A nanobody against a receiver domain from Faunimonas pinastri

The surface we are looking at today was made up of a proline-rich loop, the edge of a β-strand and the helix lying beside it. It belonged to our target, a response regulator receiver domain-containing protein from Faunimonas pinastri, and the binder covering it was a nanobody of 123 residues. Every structure and binding outcome you will meet here came from computer prediction, and none was measured.

The target sequence: MMAAVDMVEDMGYRVLEAPNAGKALSHLSDGQTIDILLTDVNLPDLRGPELAARAREMHPGLPVVFATGYPMSVPPELADAPTAVVNKPYWEEDLRKALETVSAR

The starting nanobody: QVQLQESGGGLVQAGSSLRLACAATGSIGIFEYMGWYRQAPGKQRGMVAIIDSDGRANYADSVKGRFTISRDNAKNTVYLQMNSLKPEDTATYYCHAAELIPEPNIQILLVYWGQGTQVTVSS

The predicted pose of the binder on its target:
């Protein structure tokens, strides 16, 4: 599930919220321009890494930022596009750095 | 700036071997993953082989037993030995590197691609 909507909007991003993976995939398939996926690792209906893989099938190269409450390494199947992991609790600067760095280029 | 320089592609007959090489320069971190992807006309780019910094390799099922990936960490170079080539191996092969950026409290993996080298296997 995406988190920290207010923080991300304060950074100047337009945010499309999704309470679960199904809604996130709906946004990704609706023809809207999506530049970054920010997701929790544990979602009600899918794990975040599975959502990321599906998202990249639709949008090759899509940058992904995971927000997680426990340690995570980026697995090799997600190493085909820019990826960041930000541990909860996180400072706004950590999230900003992750978003800016994965979206550069 | 990270740059990837590929070499080793070409046109060969079925059953032949080729060896691809790719050297990386300009890293500010470590390359967690290096590898090769390929794309044939009308197909999506797909992983062929990827090797992590510990030397642990992963291969696509279609190349297991025929292709061997290795890396030389001192030279930041990845190699793909391709044996028993088949016409279905015909594709553009892209060098791939994933750099782990040294940041406190966050983990960032950035991805780089070579320009691609053509491998054509005739029957």
């Amino acid at each position: 599930m995406m988190a920290a909507v207010d923080m991300v909007e304060d950074m100047g991003y337009r945010v499309l919220e999704a309470p679960n993976a199904g809604k996130a995939l709906s946004h990704l398939s609706d023809g809207q321009t999506i530049d970054i996926l920010l997701t929790d690792v544990n979602l009600p209906d899918l794990r975040g890494p599975e959502l990321a893989a599906r998202a990249r099938e639709m949008h090759p190269g899509l940058p992904v930022v995971f927000a997680t409450g426990y340690p995570m390494s980026v697995p090799p199947e997600l190493a085909d596009a820019p990826t960041a992991v930000v541990n909860k609790p996180y400072w706004e600067e950590d999230l900003r750095k992750a978003l800016e760095t994965v979206s550069a280029r | 700036q990270v740059q990837l320089q590929e070499s080793g592609g070409g046109l060969v007959q079925a059953g032949s071997s080729l060896r691809l090489a790719c050297a990386a320069t300009g890293s500010i971190g470590i390359f967690e993953y290096m590898g090769w992807y390929r794309q044939a006309p009308g197909k999506q780019r797909g992983m062929v082989a990827i090797i992590d910094s510990d030397g642990r390799a992963n291969y696509a099922d279609s190349v297991k037993g025929r292709f061997t990936i290795s890396r030389d960490n001192a030279k930041n170079t990845v190699y793909l030995q391709m044996n028993s080539l088949k016409p279905e191996d015909t594709a553009t092969y892209y060098c791939h590197a994933a750099e782990l950026i040294p940041e406190p409290n966050i983990q960032i993996l950035l991805v780089y691609w070579g320009q691609g080298t053509q491998v054509t296997v005739s029957s």

Residues were numbered sequentially along each chain, without a standard antibody scheme. At the start, the nanobody's CDR3 ran along the target's strand at T83 and V85 and reached the helix at D94, K97 and T101. CDR1, CDR2 and part of the framework met the target's loop from V74 to D80. A script chose the replacements, all in the nanobody, and each candidate was built from the best design so far and compared with it.

1. The first candidate, V111→F in CDR3, was predicted to be severely damaging. The valine had rested against the target's D80 and A81, and with phenylalanine the complex could no longer be modelled with confidence. The ring was probably too bulky for a spot so close to the loop.

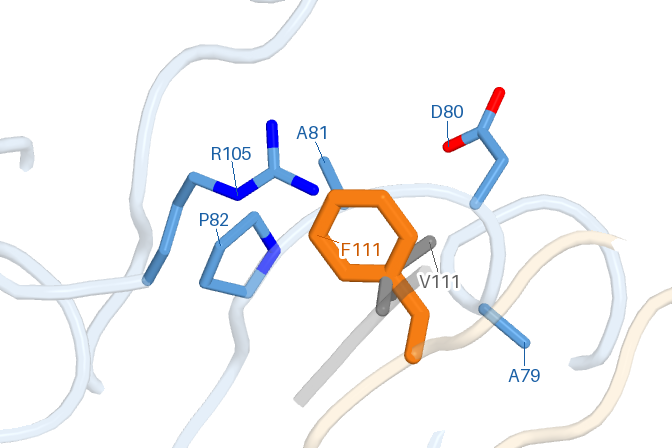
V111→F beside target residues A79 to P82 and R105, with the old side chain in gray, the new one in orange and the target's residues in blue. Dashes in these pictures mark polar contacts in a single prediction; some don't hold up in repeat predictions, and the text doesn't count them.

2. With Y33→R in CDR1, predicted binding was far weaker. The tyrosine had lain against the target's P75, P76 and A79 and hydrogen-bonded to the backbone of V74. Arginine gave no reliable binding arrangement, perhaps because a flexible, charged chain was a poor substitute for a flat ring on this nonpolar patch.

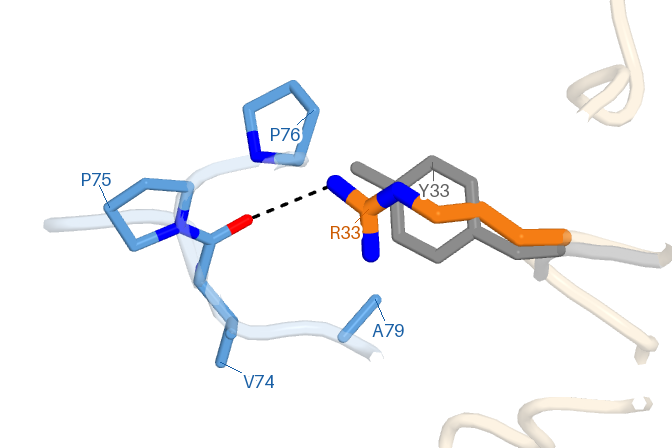
Y33→R with target residues V74, P75, P76 and A79.

3. The replacement A98→I, in the nanobody's CDR3, underperformed badly in silico. The alanine had only grazed the target's A79, yet isoleucine left the nanobody's placement uncertain. I would infer that there was little room here for a larger, branched side chain.

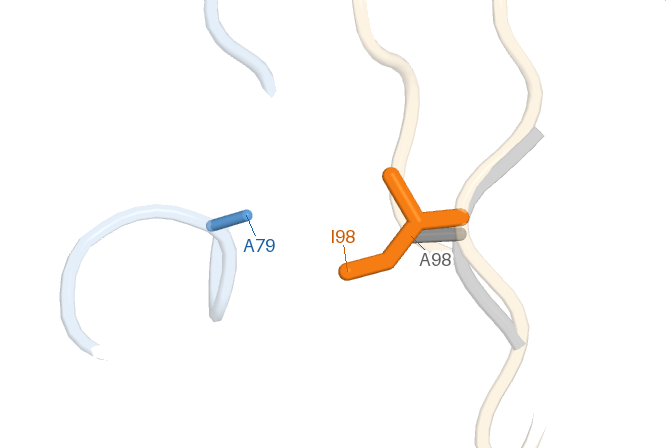
The nanobody's A98→I next to target residue A79.

4. Y33→F was predicted to be tolerated. Phenylalanine kept contact with the target's P76 and A79 but lost P75 and the hydrogen bond to V74, while the nanobody's N105 came to touch the target's D94. Set beside the arginine result, this suggested that the ring mattered more than its hydroxyl. We kept the tyrosine.

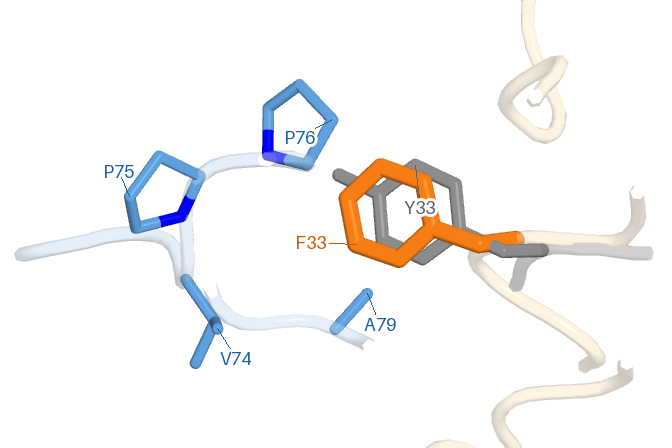
Y33→F with target residues V74, P75, P76 and A79.

5. Q107→K in CDR3 left predicted binding about the same. Like glutamine, lysine hydrogen-bonded to the backbone of the target's M72, and its main chain still paired with V85. Both side chains were long hydrogen-bond donors, which may explain the easy exchange. The replacement was not retained.

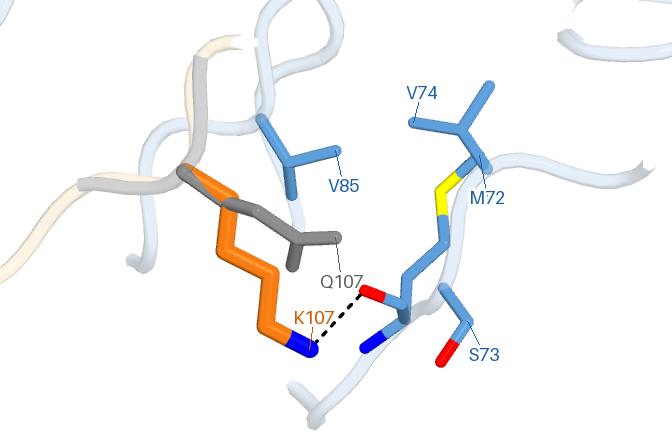
Q107→K with target residues M72, S73, V74 and V85.

6. The candidate carrying L110→F in CDR3 was predicted to bind more weakly. Both residues leaned on the target's T101, and the nanobody's N105 even gained contact with the target's D94 and a hydrogen bond to the backbone of P89. The contacts did not explain the loss, and we stayed with the starting design.

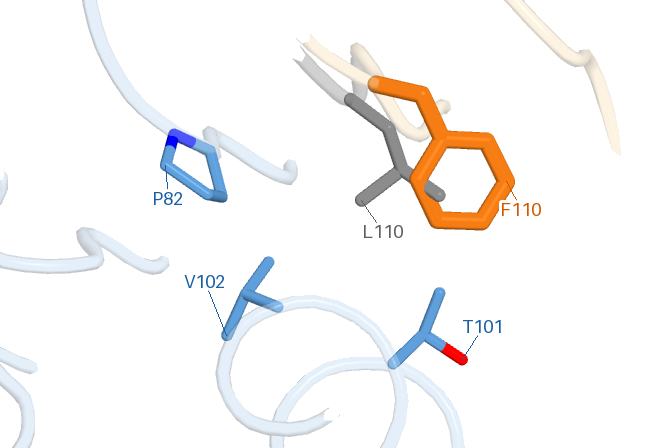
L110→F with target residues P82, T101 and V102.

7. V111→P was predicted to be advantageous. Proline preserved valine's contacts with the target's D80 and A81 and added P82, which the nanobody's neighboring L110 now reached as well. Its compact ring probably fitted where phenylalanine's had not, and may also have stiffened this end of CDR3. This became the best design so far.

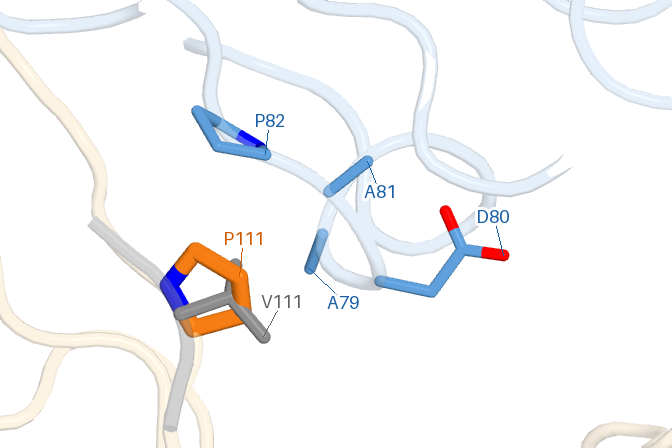
V111→P with target residues A79, D80, A81 and P82.

8. I30→T in CDR1 made no real difference in silico. Neither side chain had a lasting contact with the target, so exchanging a greasy residue for a polar one had little to disturb. Isoleucine stayed.

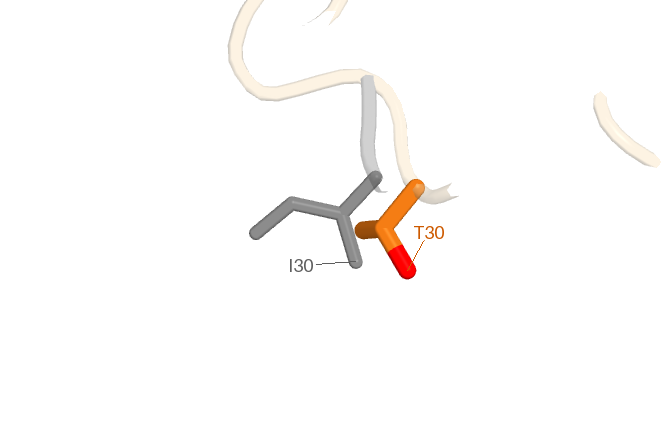
I30→T, with no target residue close enough to be drawn.

9. This candidate combined Y33→G, I106→L and P111→M, and its predicted binding was much weaker. No dependable model of the complex emerged. The replacements removed the ring from the target's P75 and P76, reshaped the CDR3 side chain lying on the target's V86, D94 and K97, and gave up the proline beside its P82. Any of them could have been responsible.

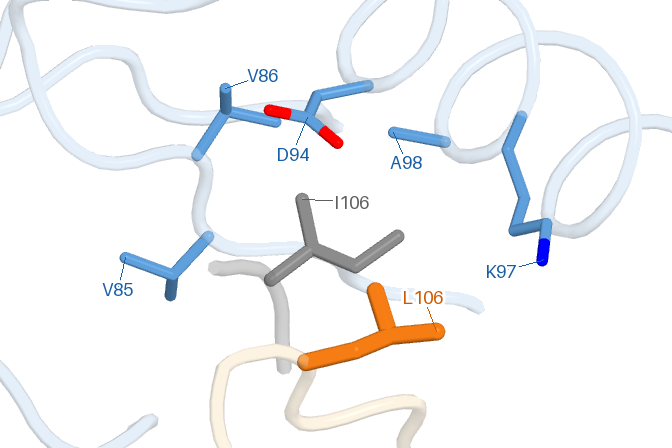
I106→L, laid onto the earlier design's pose, with target residues V85, V86, D94, K97 and A98.

10. N58→Y in CDR2 was predicted to be neutral. Asparagine had scarcely reached the target's P76, whereas tyrosine settled against it. Aromatic rings often pair well with proline, but this added contact brought no clear gain, and the candidate was set aside.

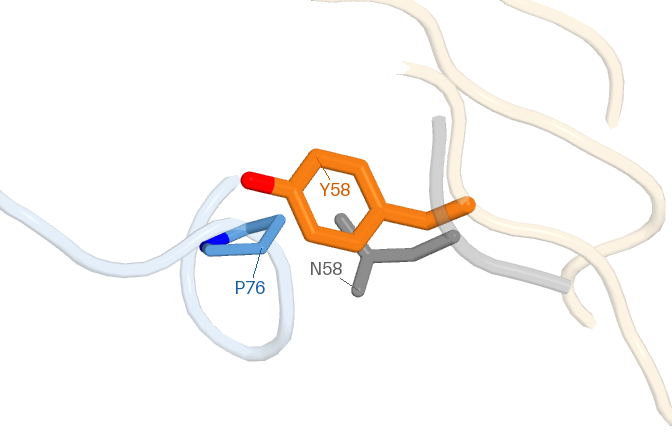
N58→Y beside target residue P76.

11. Together, Y33→F, I106→V and L109→Y underperformed in silico. On the target, phenylalanine again lost V74 and P75, valine traded K97 for A98, and tyrosine, in CDR3, kept V74 and the backbone pairing with T83 but lost A79. The nanobody's Q107 and L110 let go of the target's M72 and P82, although its N105 gained hydrogen bonds to the backbone of the target's N87 and P89. Since Y33→F had been tolerated alone, suspicion fell on the CDR3 replacements, without separating them.

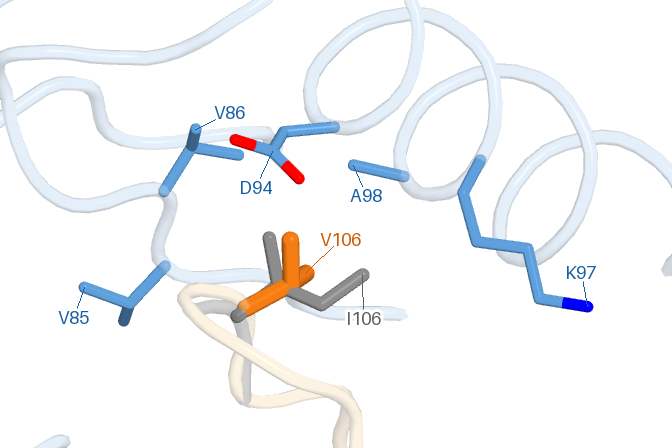
I106→V with target residues V85, V86, D94, K97 and A98.

12. The combination of Y33→D, L109→I and P111→L was predicted to be highly damaging. The nanobody could not be placed on the target with any certainty. Aspartate brought charge to a nonpolar patch, isoleucine changed the shape that had rested on the target's V74 and A79, and leucine displaced the proline. Each was a plausible cause, but none was isolated.

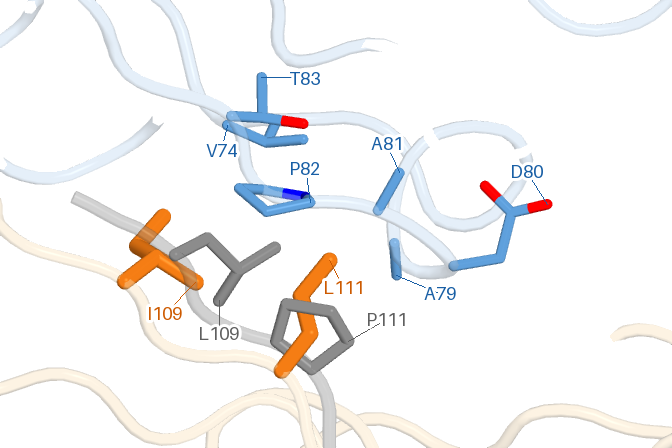
P111→L and L109→I, laid onto the earlier design's pose, with target residues V74 and A79 to T83.

13. With N58→Y, E99→K and I108→Y, the nanobody was predicted to bind more tightly. In CDR3, I108 had touched only the target's T101, while Y108 spread across A84, A98 and T101 and hydrogen-bonded to the threonine. The nanobody's Y58 met the target's P76, and position 99 made no lasting contact before or after. Elsewhere, the nanobody's N105 and I106 gained the target's D94 and A98, respectively, and its Q107 lost the bond to M72. Filling the space between strand and helix was an appealing explanation, though Y108 was not tested alone. All three replacements were carried forward.

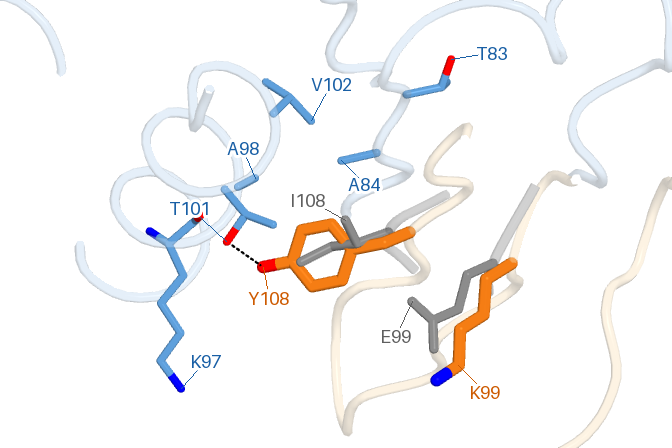
I108→Y and E99→K with target residues T83, A84, K97, A98, T101 and V102.

14. Predicted binding was essentially unchanged by A57→T in CDR2. Neither alanine nor threonine engaged the target consistently, and the best design so far kept its alanine.

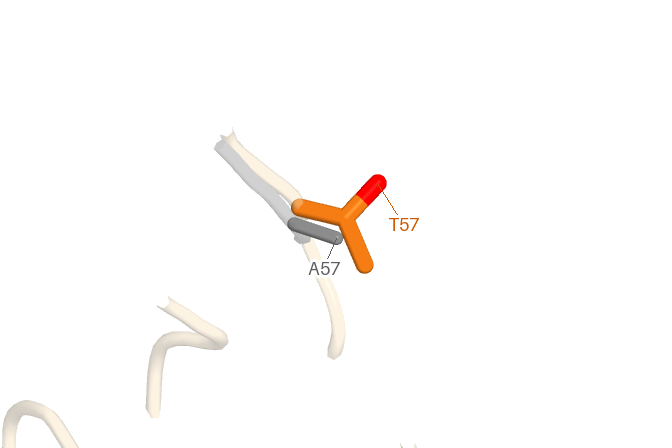
A57→T, with no target residue near enough to show.

15. The candidate with Y58→R, K99→E and Y108→I was predicted to bind more weakly. Arginine stayed on the target's P76 and formed a salt bridge with E77, and position 99 still made no stable contact. Isoleucine, however, touched only the target's T101. The nanobody's N105 also lost the target's D94 and its main-chain pairing with N87, while its Q107 regained M72. The salt bridge apparently could not make up for these losses.

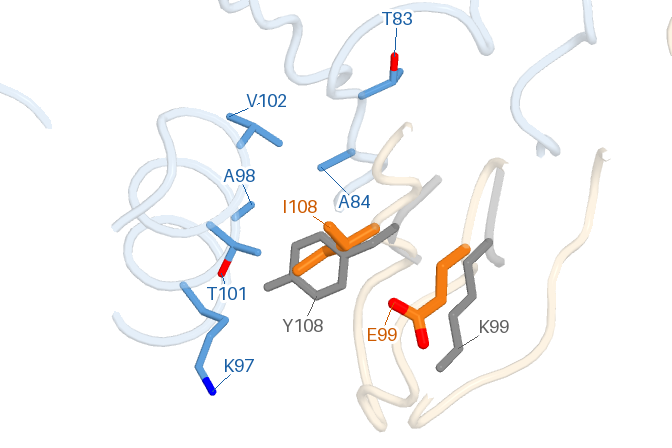
Y108→I and K99→E with target residues T83, A84, K97, A98, T101 and V102.

16. F31→I in CDR1 outperformed the best design so far in silico. Neither residue was in regular contact with the target, so the contacts offered no explanation. An effect on the shape of CDR1 was possible, but only a guess. We carried this replacement forward.

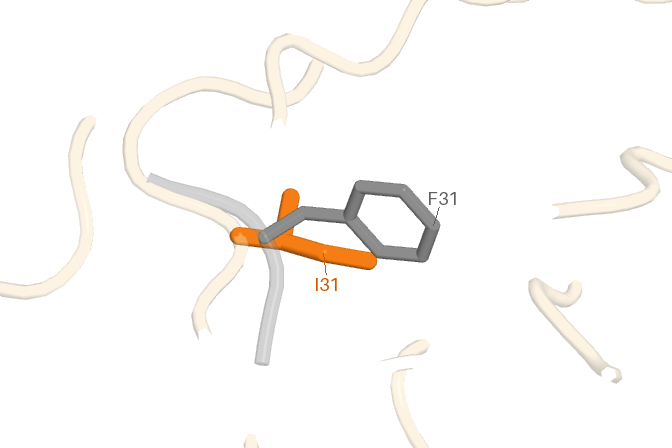
F31→I, with no target residue within drawing range.

17. N105→L in CDR3 was predicted to be damaging. The asparagine side chain had hydrogen-bonded to the backbone of the target's N87 and to D94, against which it also rested. Leucine kept only the main-chain pairing with N87. Although similar in size, it lacked the amide that this polar spot seemed to need, so asparagine stayed.

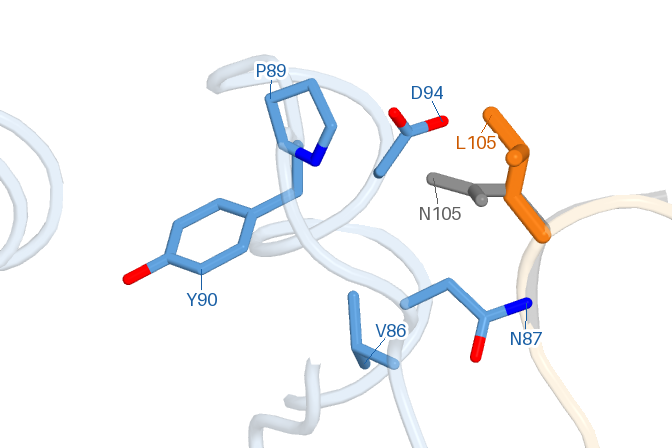
N105→L with target residues V86, N87, P89, Y90 and D94.

18. For D52→S, A57→P and Y108→I together, predicted binding was weaker. Both CDR2 positions stayed out of steady contact with the target. Isoleucine retained the target's T101 but gave up A84 and A98, and the nanobody's I106 lost the target's A98 too. This echoed candidate 15 and again pointed to the tyrosine, though the CDR2 replacements could have contributed.

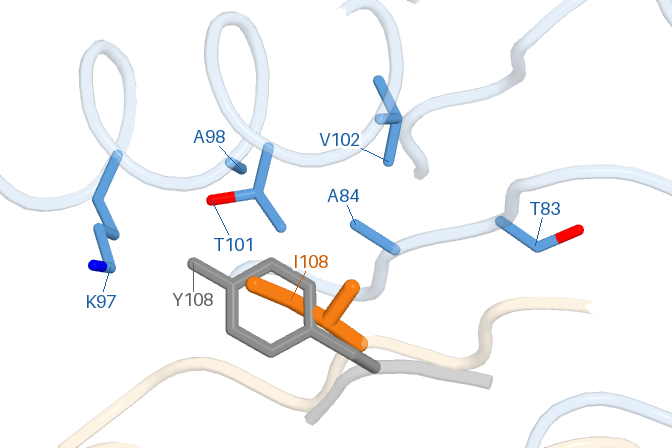
Y108→I with target residues T83, A84, K97, A98, T101 and V102.

The best design overall was candidate 16, carrying F31→I, N58→Y, E99→K, I108→Y and V111→P. Its interface was modelled with confidence, and its predicted binding was far stronger than that of the starting nanobody.

The final sequence: QVQLQESGGGLVQAGSSLRLACAATGSIGIIEYMGWYRQAPGKQRGMVAIIDSDGRAYYADSVKGRFTISRDNAKNTVYLQMNSLKPEDTATYYCHAAKLIPEPNIQYLLPYWGQGTQVTVSS

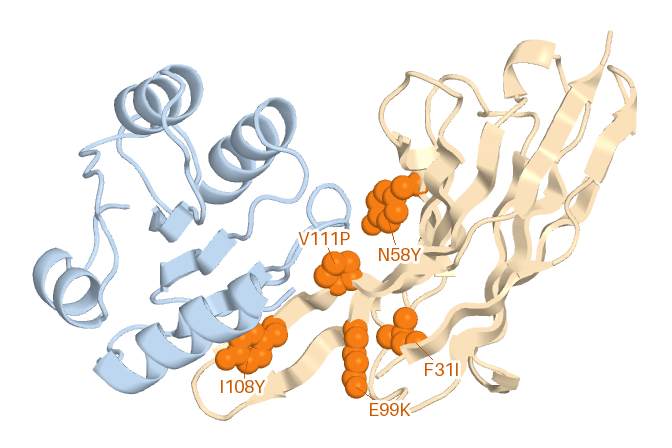
The whole final complex, with the target in pale blue, the nanobody in pale orange and the side chains that differ from the start as orange spheres.

So what did this target want from a binder? Along its strand, the predictions favored a CDR3 whose main chain paired with the target's T83, V85 and N87, through nanobody positions 109, 107 and 105. Toward the helix, they favored asparagine at 105 for the target's D94, and probably tyrosine at 108 to cover the target's A84, A98 and T101. The nanobody's I106 lay on the target's V86 and the helix, and its E103, which was never varied, formed a salt bridge with the target's K97.

On the target's loop, the predictions favored an aromatic ring at nanobody position 33, a small residue at 98, leucine at 110 and proline at 111. The nanobody's Y37, H96, L109 and W113 completed this contact around the target's A79 and D80. Isoleucine at nanobody position 31 helped for reasons the contacts did not reveal, while 30, 57, 58 and the side chain of 107 each accepted a change.

In the nanobody, the predictions argued against arginine at 33, added bulk at 98, phenylalanine at 110 or 111, and a nonpolar side chain at 105. They also cautioned against trusting an extra contact by itself, since several candidates gained one with no improvement in predicted binding.